Varying a minibinder against an AraC-type sugar-binding domain

A protein surface that mixes charged side chains, hydrophobic groups and exposed backbone poses a problem of exchange. Every polar group that a binder covers gives up some contact with water and needs a suitable partner in return, while the nonpolar parts must fit without crowding. Here that surface belongs to an AraC-type arabinose-binding/dimerisation domain-containing protein from the Terrabacteria group.

The target sequence: MKLVRQDLAAAVADQGPIFVGDVLRQNLVAEGDADSLRVTAVTFQDGARNRWHHHSTEQVLVVTAGRGIVATDEEELRVSPGDVVLVRPGERHWHGAEPGEDFTHLSILLPGELTIED

The starting minibinder, 92 residues long: QNSGLKGYVYIHFIKQDDGSYTEFQVYEAVGKSKKSGRPLLILYQFKADEPLTDDDMKAILEMGDKVTDKKQFDKFMKILEENGATPVTPQI

Co-folded model of the target and the binder:
């Protein structure tokens, strides 16, 4: 059994090309902790977001702080703490903070591929 | 430490909570989406058996910069796995 507390002071900057703006990341269920699940706390600062992408497996987003947007080609959802979003395999989407806001969600992922549609 | 996206491959090294680099991402440029016409990048992620040194990261960047097609990409990916990198779940 493992306990990790979300702590923004423990988060580190992530400059990966999928991100637009300033993003912090904290591993909660790290590689090697579980057979399949990876859980990361992702904080989008001051309107930061990721680029359009899709996964080969499901992704679950759990909102824990701030105000965010999760968007597909069909809709744009405003989200707040306690909201849970299921993103299906192949579903093009992006997510990030509302303009001028900070936004934190958990990203729960399974092993698979990710495609960025820049 | 990152490579620039100059050709077929882009590489991003992931700093861990303890400041070490034990995971990295490889982005493969594979063309454009038939539906949207936008650029496609496939993301692969690896965990190194041992934390990467500055020399390790430099060598990986130099090998990646030489990749220009799918055949060279497949060879590059095989070299990574043969030298202690294991495919893992991508972070986003």
């Amino acid at each position: 059994m493992k306990l990790v507390r979300q702590d923004l002071a423990a988060a580190v900057a992530d400059q990966g090309p999928i991100f637009v703006g300033d993003v912090l990341r904290q591993n909660l269920v790290a590689e090697g902790d579980a057979d399949s699940l990876r859980v990361t706390a992702v904080t989008f600062q001051d309107g930061a977001r990721n680029r359009w992408h899709h996964h080969s497996t499901e992704q679950v987003l759990v909102v824990t702080a701030g105000r965010g947007i999760v968007a597909t080609d069909e809709e744009e959802l405003r989200v707040s703490p306690g909201d849970v979003v299921l993103v299906r395999p192949g579903e093009r989407h992006w997510h990030g903070a509302e303009p001028g806001e900070d936004f934190t969600h958990l990203s729960i992922l399974l092993p698979g591929e990710l495609t960025i549609e820049d | 430490q990152n490579s620039g996206l100059k050709g077929y491959v882009y590489i991003h090294f992931i700093k861990q909570d303890d400041g070490s680099y034990t995971e990295f991402q490889v982005y493969e440029a594979v063309g454009k989406s038939k539906k949207s016409g936008r650029p496609l990048l496939i993301l692969y992620q690896f965990k190194a058996d041992e934390p990467l040194t500055d020399d390790d990261m430099k060598a990986i960047l130099e090998m990646g910069d030489k990749v220009t097609d799918k055949k060279q990409f497949d060879k590059f990916m095989k070299i990574l796995e043969e030298n202690g990198a294991t495919p893992v779940t991508p972070q986003i």

All structures and outcomes here are inferred from computer predictions, not measured. Each mutant is made from the running best, initially the starting design, and its swaps carry forward only if it ranks higher.

The first mutant changes binder glutamine 91 to aspartate, in a loop. The starting design has no reliable placement on the target, so the glutamine's contacts are unknown. With this swap in place, the binder is predicted to bind better. Asp91 forms salt bridges with the target's Arg25 and Arg38, suggesting that a negative charge helps locate the binder beside these positive groups. This mutant becomes the running best.

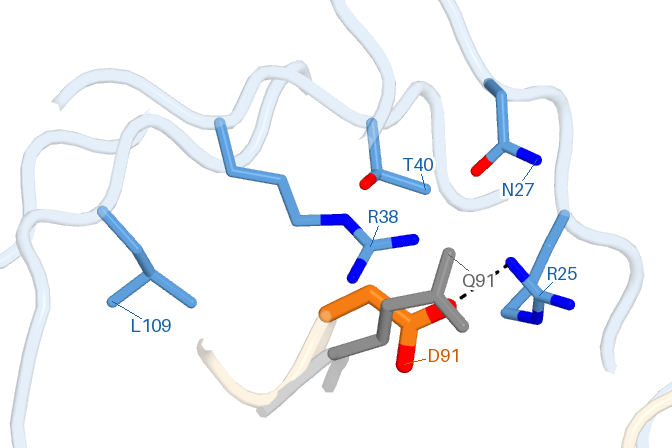
Glutamine 91 to aspartate, with the old side chain gray, the new one orange, and target residues including Arg25, Arg38 and Thr40 blue. Only one of the repeated predictions is pictured each time, with dashes for its possible hydrogen bonds; the text goes by what most predictions agree on, which may be fewer bonds.

Next comes isoleucine 42 to lysine, in the binder's third strand, where the isoleucine only grazes target Leu114 and Thr115. The variant is expected to associate more readily than the running best. Lys42 lies against target Glu113 and forms a salt bridge, a likely reason for the gain, while binder Ser33 and Ser36 pick up hydrogen bonds to target Glu117. The lysine is kept.

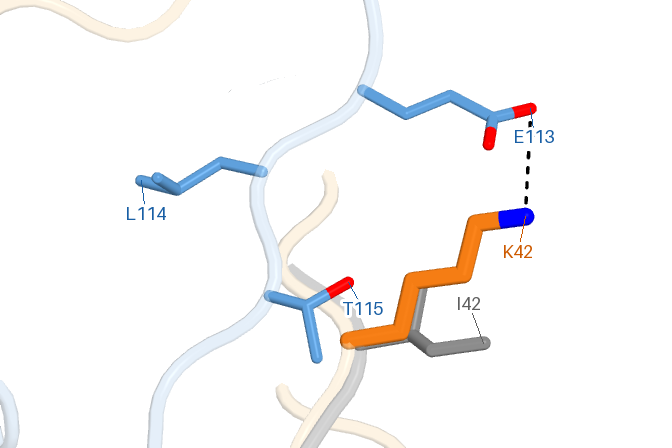
Isoleucine 42 to lysine, beside target Glu113, Leu114 and Thr115.

Aspartate 17 to proline alters a binder loop residue that rests on target Val12. With this swap, the complex is predicted to form about as readily. Proline keeps the Val12 contact, which suggests that the contact needs no charge. The running best is unchanged.

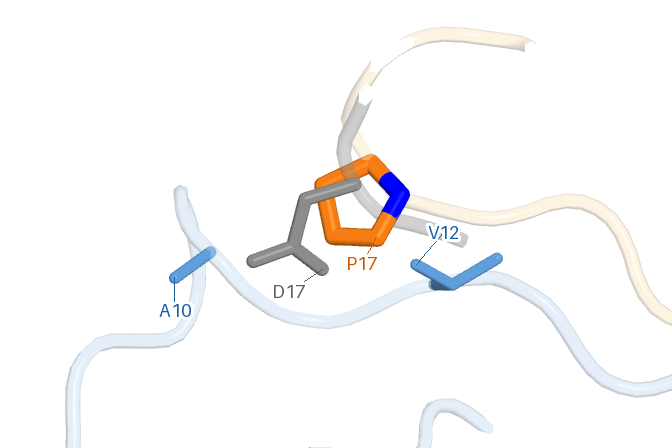
Aspartate 17 to proline, near target Ala10 and Val12.

A double mutant combines threonine 22 to glutamate with arginine 38 to lysine. Binder Thr22, in a loop, has no stable target contact, while the binder's own Arg38, in the third strand, touches target Asp118 and hydrogen-bonds to its backbone. In the model, this binder roughly matches the running best. Glu22 finds no steady partner, and Lys38 keeps the contact without the bond. Binder Ser36 now bonds to that backbone, perhaps compensating, although both it and Ser33 lose their bonds to target Glu117. Neither swap is kept.

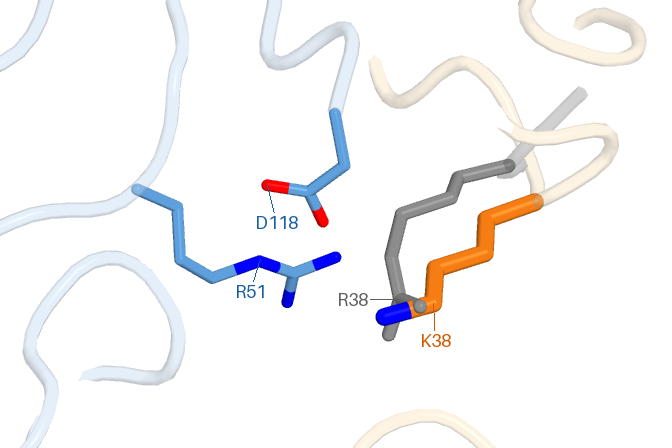
Binder arginine 38 to lysine, with target Arg51 and Asp118.

Asparagine 2 to glutamate changes a binder loop residue that brushes target Arg51 and Asp118. Following this swap, the binder is expected to hold about as tightly as the running best. Glu2 only skims Asp118, probably too loosely for the added charge to matter much. Asn2 stays.

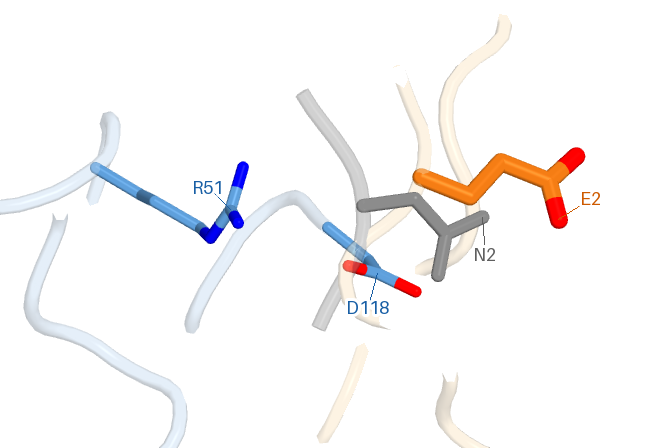
Asparagine 2 to glutamate, near target Arg51 and Asp118.

Serine 36 to threonine adds a methyl group to a binder loop residue that hydrogen-bonds to target Glu117. The swap has essentially no effect on predicted binding. Threonine retains the hydroxyl and its bond, which may explain the tie, and its extra packing against Glu117 brings no evident benefit. The running best stands.

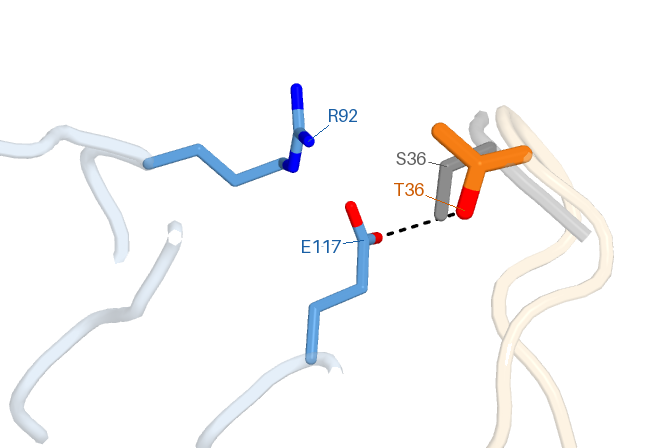
Serine 36 to threonine, with target Arg92 and Glu117.

Serine 33 to histidine falls in the binder's second strand, where the serine both touches and hydrogen-bonds to target Glu117. With histidine in place, the binder is predicted to bind far worse. His33 still touches Glu117 but makes no hydrogen bond, and binder Lys35, Arg38 and Leu40 each lose an interaction with the target. The ring may be too bulky here, unsettling its neighbours. Ser33 is retained.

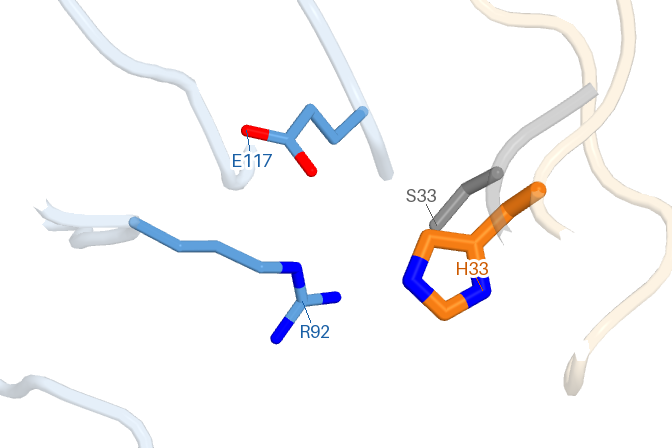
Serine 33 to histidine, with target Arg92 and Glu117.

Valine 88 to leucine lengthens a binder loop residue that sits against target Glu31. This variant is computed to associate less readily than the running best. Leu88 still meets Glu31, but binder His12 loses its hydrogen bond to target Asp14, and binder Glu23 its salt bridge to target Arg38. The longer side chain may shift how the binder sits, and the swap is dropped.

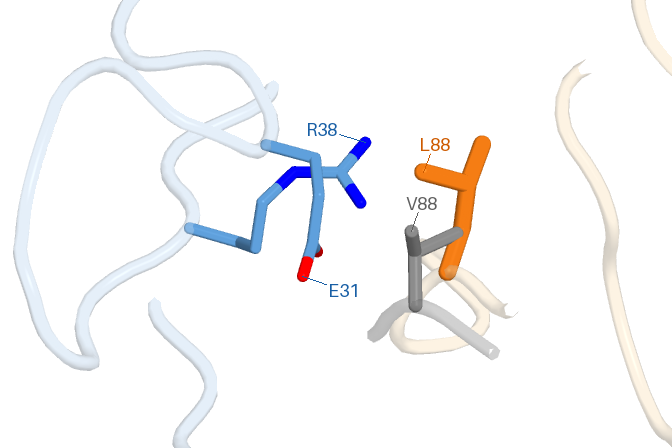
Valine 88 to leucine, beside target Glu31 and Arg38.

Aspartate 91 to glutamate extends the binder side chain that pairs with target Arg25 and Arg38. If the binder takes this swap, its complex is predicted to form less readily. Both salt bridges survive, yet the backbone of neighbouring Ile92 loses its hydrogen bond to target Ser107, and binder His12 its bond to target Asp14. Since the charge is the same, length seems to matter too. Asp91 stays.

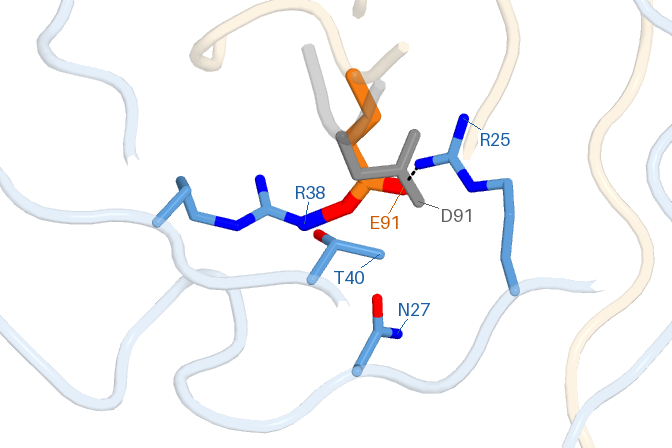
Aspartate 91 to glutamate, among target Arg25, Asn27, Arg38 and Thr40.

Another mutant pairs serine 36 to threonine with leucine 41 to tryptophan. Binder Ser36 hydrogen-bonds to target Glu117, while Leu41, in the third strand, touches target Asp118 and bonds backbone to backbone with target Ile116. With both in place, the modelled binder outbinds the running best by a wide margin. Thr36 keeps its bond, and Trp41 keeps the backbone pairing but loses the Asp118 contact. Elsewhere, binder Gln1 and Ser3 settle against target Val20 and Arg51, respectively. Because the threonine alone was neutral, the tryptophan probably drives the gain, at least alongside Thr36. Its own contacts do not explain why, so the effect may be indirect. Both swaps carry forward.

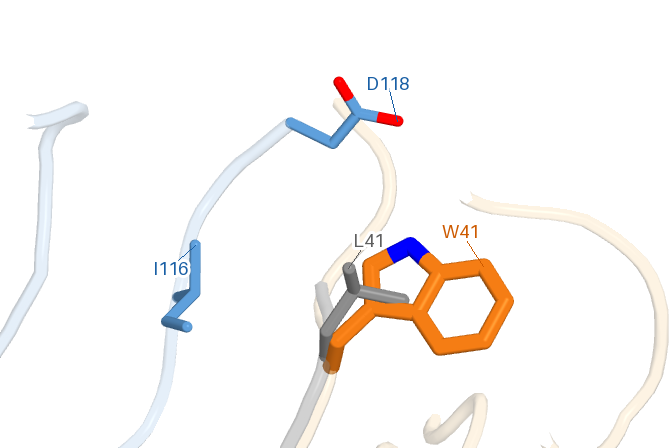
Leucine 41 to tryptophan, with target Ile116 and Asp118.

Aspartate 17 to threonine comes together with leucine 40 to tyrosine. Binder Asp17 rests on target Val12, and Leu40, in the third strand, lies across target Thr115 and Glu117. Following these swaps, the binder is expected to bind less tightly. Tyr40 keeps the same partners, whereas Thr17 only grazes target Ala9, Ala11 and Val12, and binder Lys35 loses a salt bridge to target Asp73. The loss cannot be assigned to either swap alone, and both are dropped.

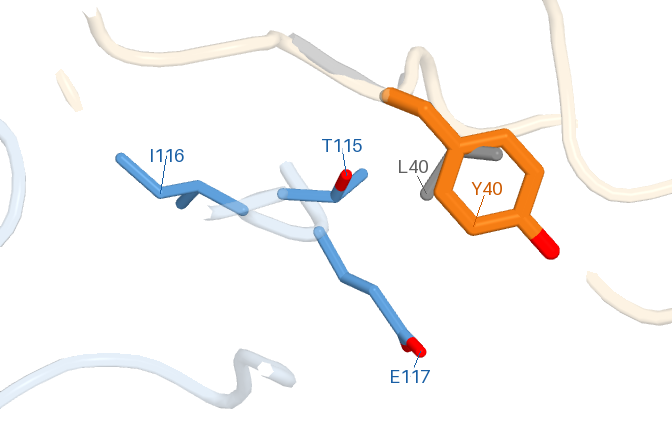
Leucine 40 to tyrosine, beside target Thr115, Ile116 and Glu117.

Glutamine 45 to methionine changes a residue of the binder's third strand that scarcely reaches target Arg38. The swap improves predicted binding. Met45 itself only brushes target Arg25, but binder Ile14 and Gln25 gain contacts with target Asp14 as His12 loses its bond there, and binder Glu23 moves its salt bridge from target Arg38 to Arg25. The benefit may come from this resettling of the interface. Met45 joins the running best.

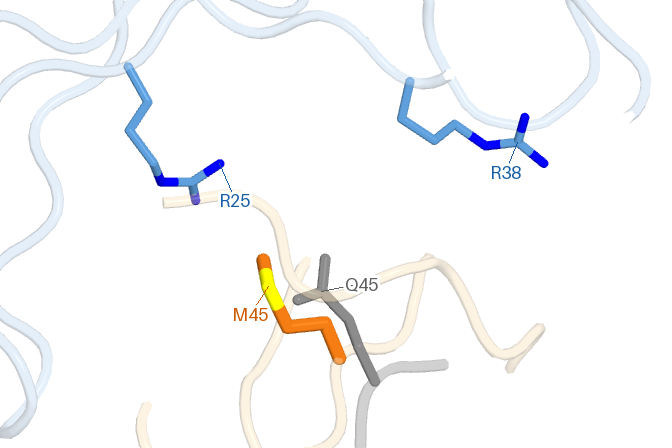
Glutamine 45 to methionine, near target Arg25 and Arg38.

Serine 3 to glutamine alters a binder loop residue that touches target Arg51 and hydrogen-bonds to target Asp118. With glutamine in place, the binder is predicted to bind worse. Gln3 gives up both interactions and merely skims target Pro17, so the short serine seems better matched to the spacing here. Ser3 stays.

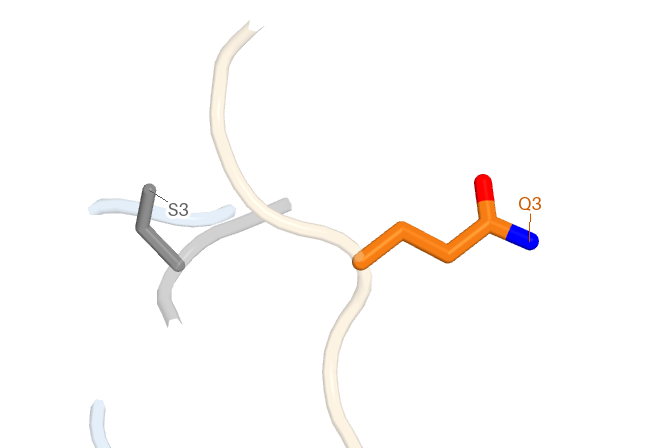
Serine 3 to glutamine, with the old binder laid onto the new pose and no target residue close enough to draw.

Glutamate 23 to glutamine and lysine 42 to methionine replace two binder charges, which form salt bridges with target Arg25 and Glu113, respectively. The variant is expected to associate less readily than the running best. Gln23 makes only glancing contact with target Arg25 and Asn27, and Met42 lies against Glu113 with no charge to offer. The missing salt bridges are the likely cause, though their shares cannot be separated. Neither swap is kept.

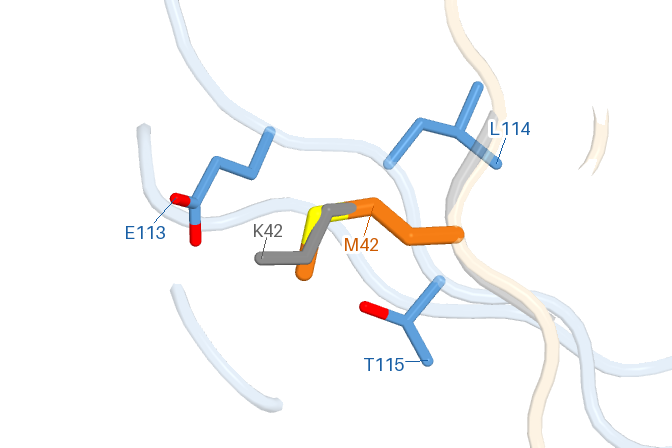
Lysine 42 to methionine, beside target Glu113, Leu114 and Thr115.

Isoleucine 92 to lysine changes the binder's C-terminal residue, which nestles against target Ile18, Phe19 and Leu114 while its backbone hydrogen-bonds to target Gln59 and Ser107. With this swap, the complex is predicted to form less readily. Lys92 keeps the hydrophobic neighbours and bonds to target His53, His55, Gln59 and His95, but no longer to Ser107. Taking its charge out of water may cost more than the new bonds repay. Ile92 is retained.

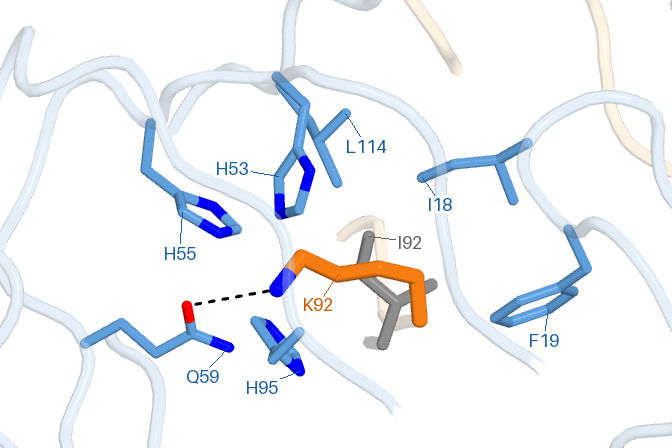
Isoleucine 92 to lysine, among target Ile18, Phe19, His53, His55, Gln59, His95 and Leu114.

Leucine 40 to lysine places a charge where the binder lies across target Thr115 and Glu117. The swap leaves predicted binding about the same. Lys40 touches only Glu117, without a salt bridge. Binder Ser33 and Lys35 gain contacts while Ser3 and Thr36 lose hydrogen bonds, changes that may roughly cancel. Leu40 stays.

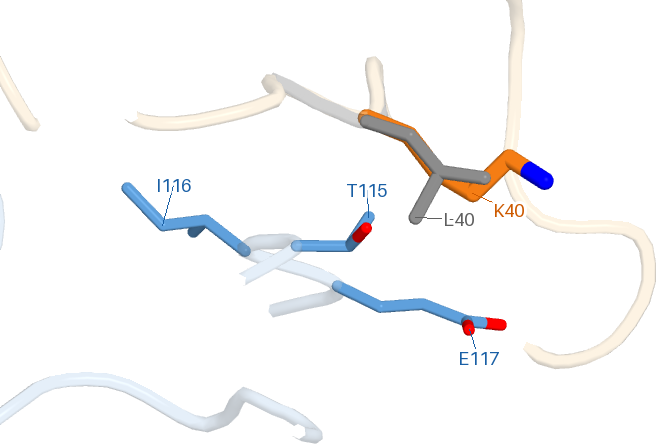
Leucine 40 to lysine, beside target Thr115, Ile116 and Glu117.

The best design overall is the mutant that introduced Met45, and it ranks far above the start, with a confidently predicted interface. It carries serine 36 to threonine, leucine 41 to tryptophan, isoleucine 42 to lysine, glutamine 45 to methionine and glutamine 91 to aspartate.

Its sequence: QNSGLKGYVYIHFIKQDDGSYTEFQVYEAVGKSKKTGRPLWKLYMFKADEPLTDDDMKAILEMGDKVTDKKQFDKFMKILEENGATPVTPDI

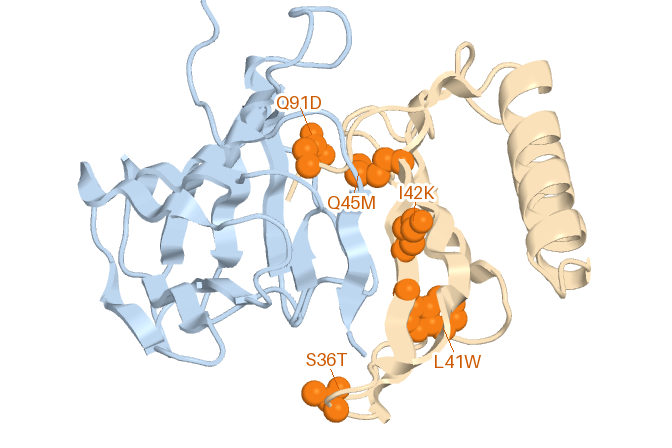
The whole final complex, with the target pale blue, the binder pale orange and the side chains that differ from the start as orange spheres.

The predictions favor a binder whose third strand pairs with the end of the target chain, with backbone hydrogen bonds from binder Pro39, Trp41 and Leu43 to target Asp118, Ile116 and Leu114. Around this pairing they favor complementary charges, with binder Lys42 facing target Glu113 and probably Glu23 facing target Arg25. Small hydroxyl-bearing residues suit binder positions 3, 33 and 36, near the acidic end of the target. Tryptophan at 41 and methionine at 45 are preferred although their side chains make little direct contact. Binder Tyr10, His12 and Tyr27 supply rings around target Pro17, though no swap tests them.

At the binder's tail, the predictions favor valine over leucine at 88, a short acidic residue at 91, and hydrophobic isoleucine at 92 against target Ile18, Phe19 and Leu114. Asp91 first pairs with the target's arginines but hydrogen-bonds to target Thr40 in the final model, so its value may go beyond charge. The changes to avoid, on these predictions, are larger side chains at binder positions 3, 33, 88 and 91, removal of the charges at 23 and 42 together, and lysine at 92, even with the new hydrogen bonds it offers.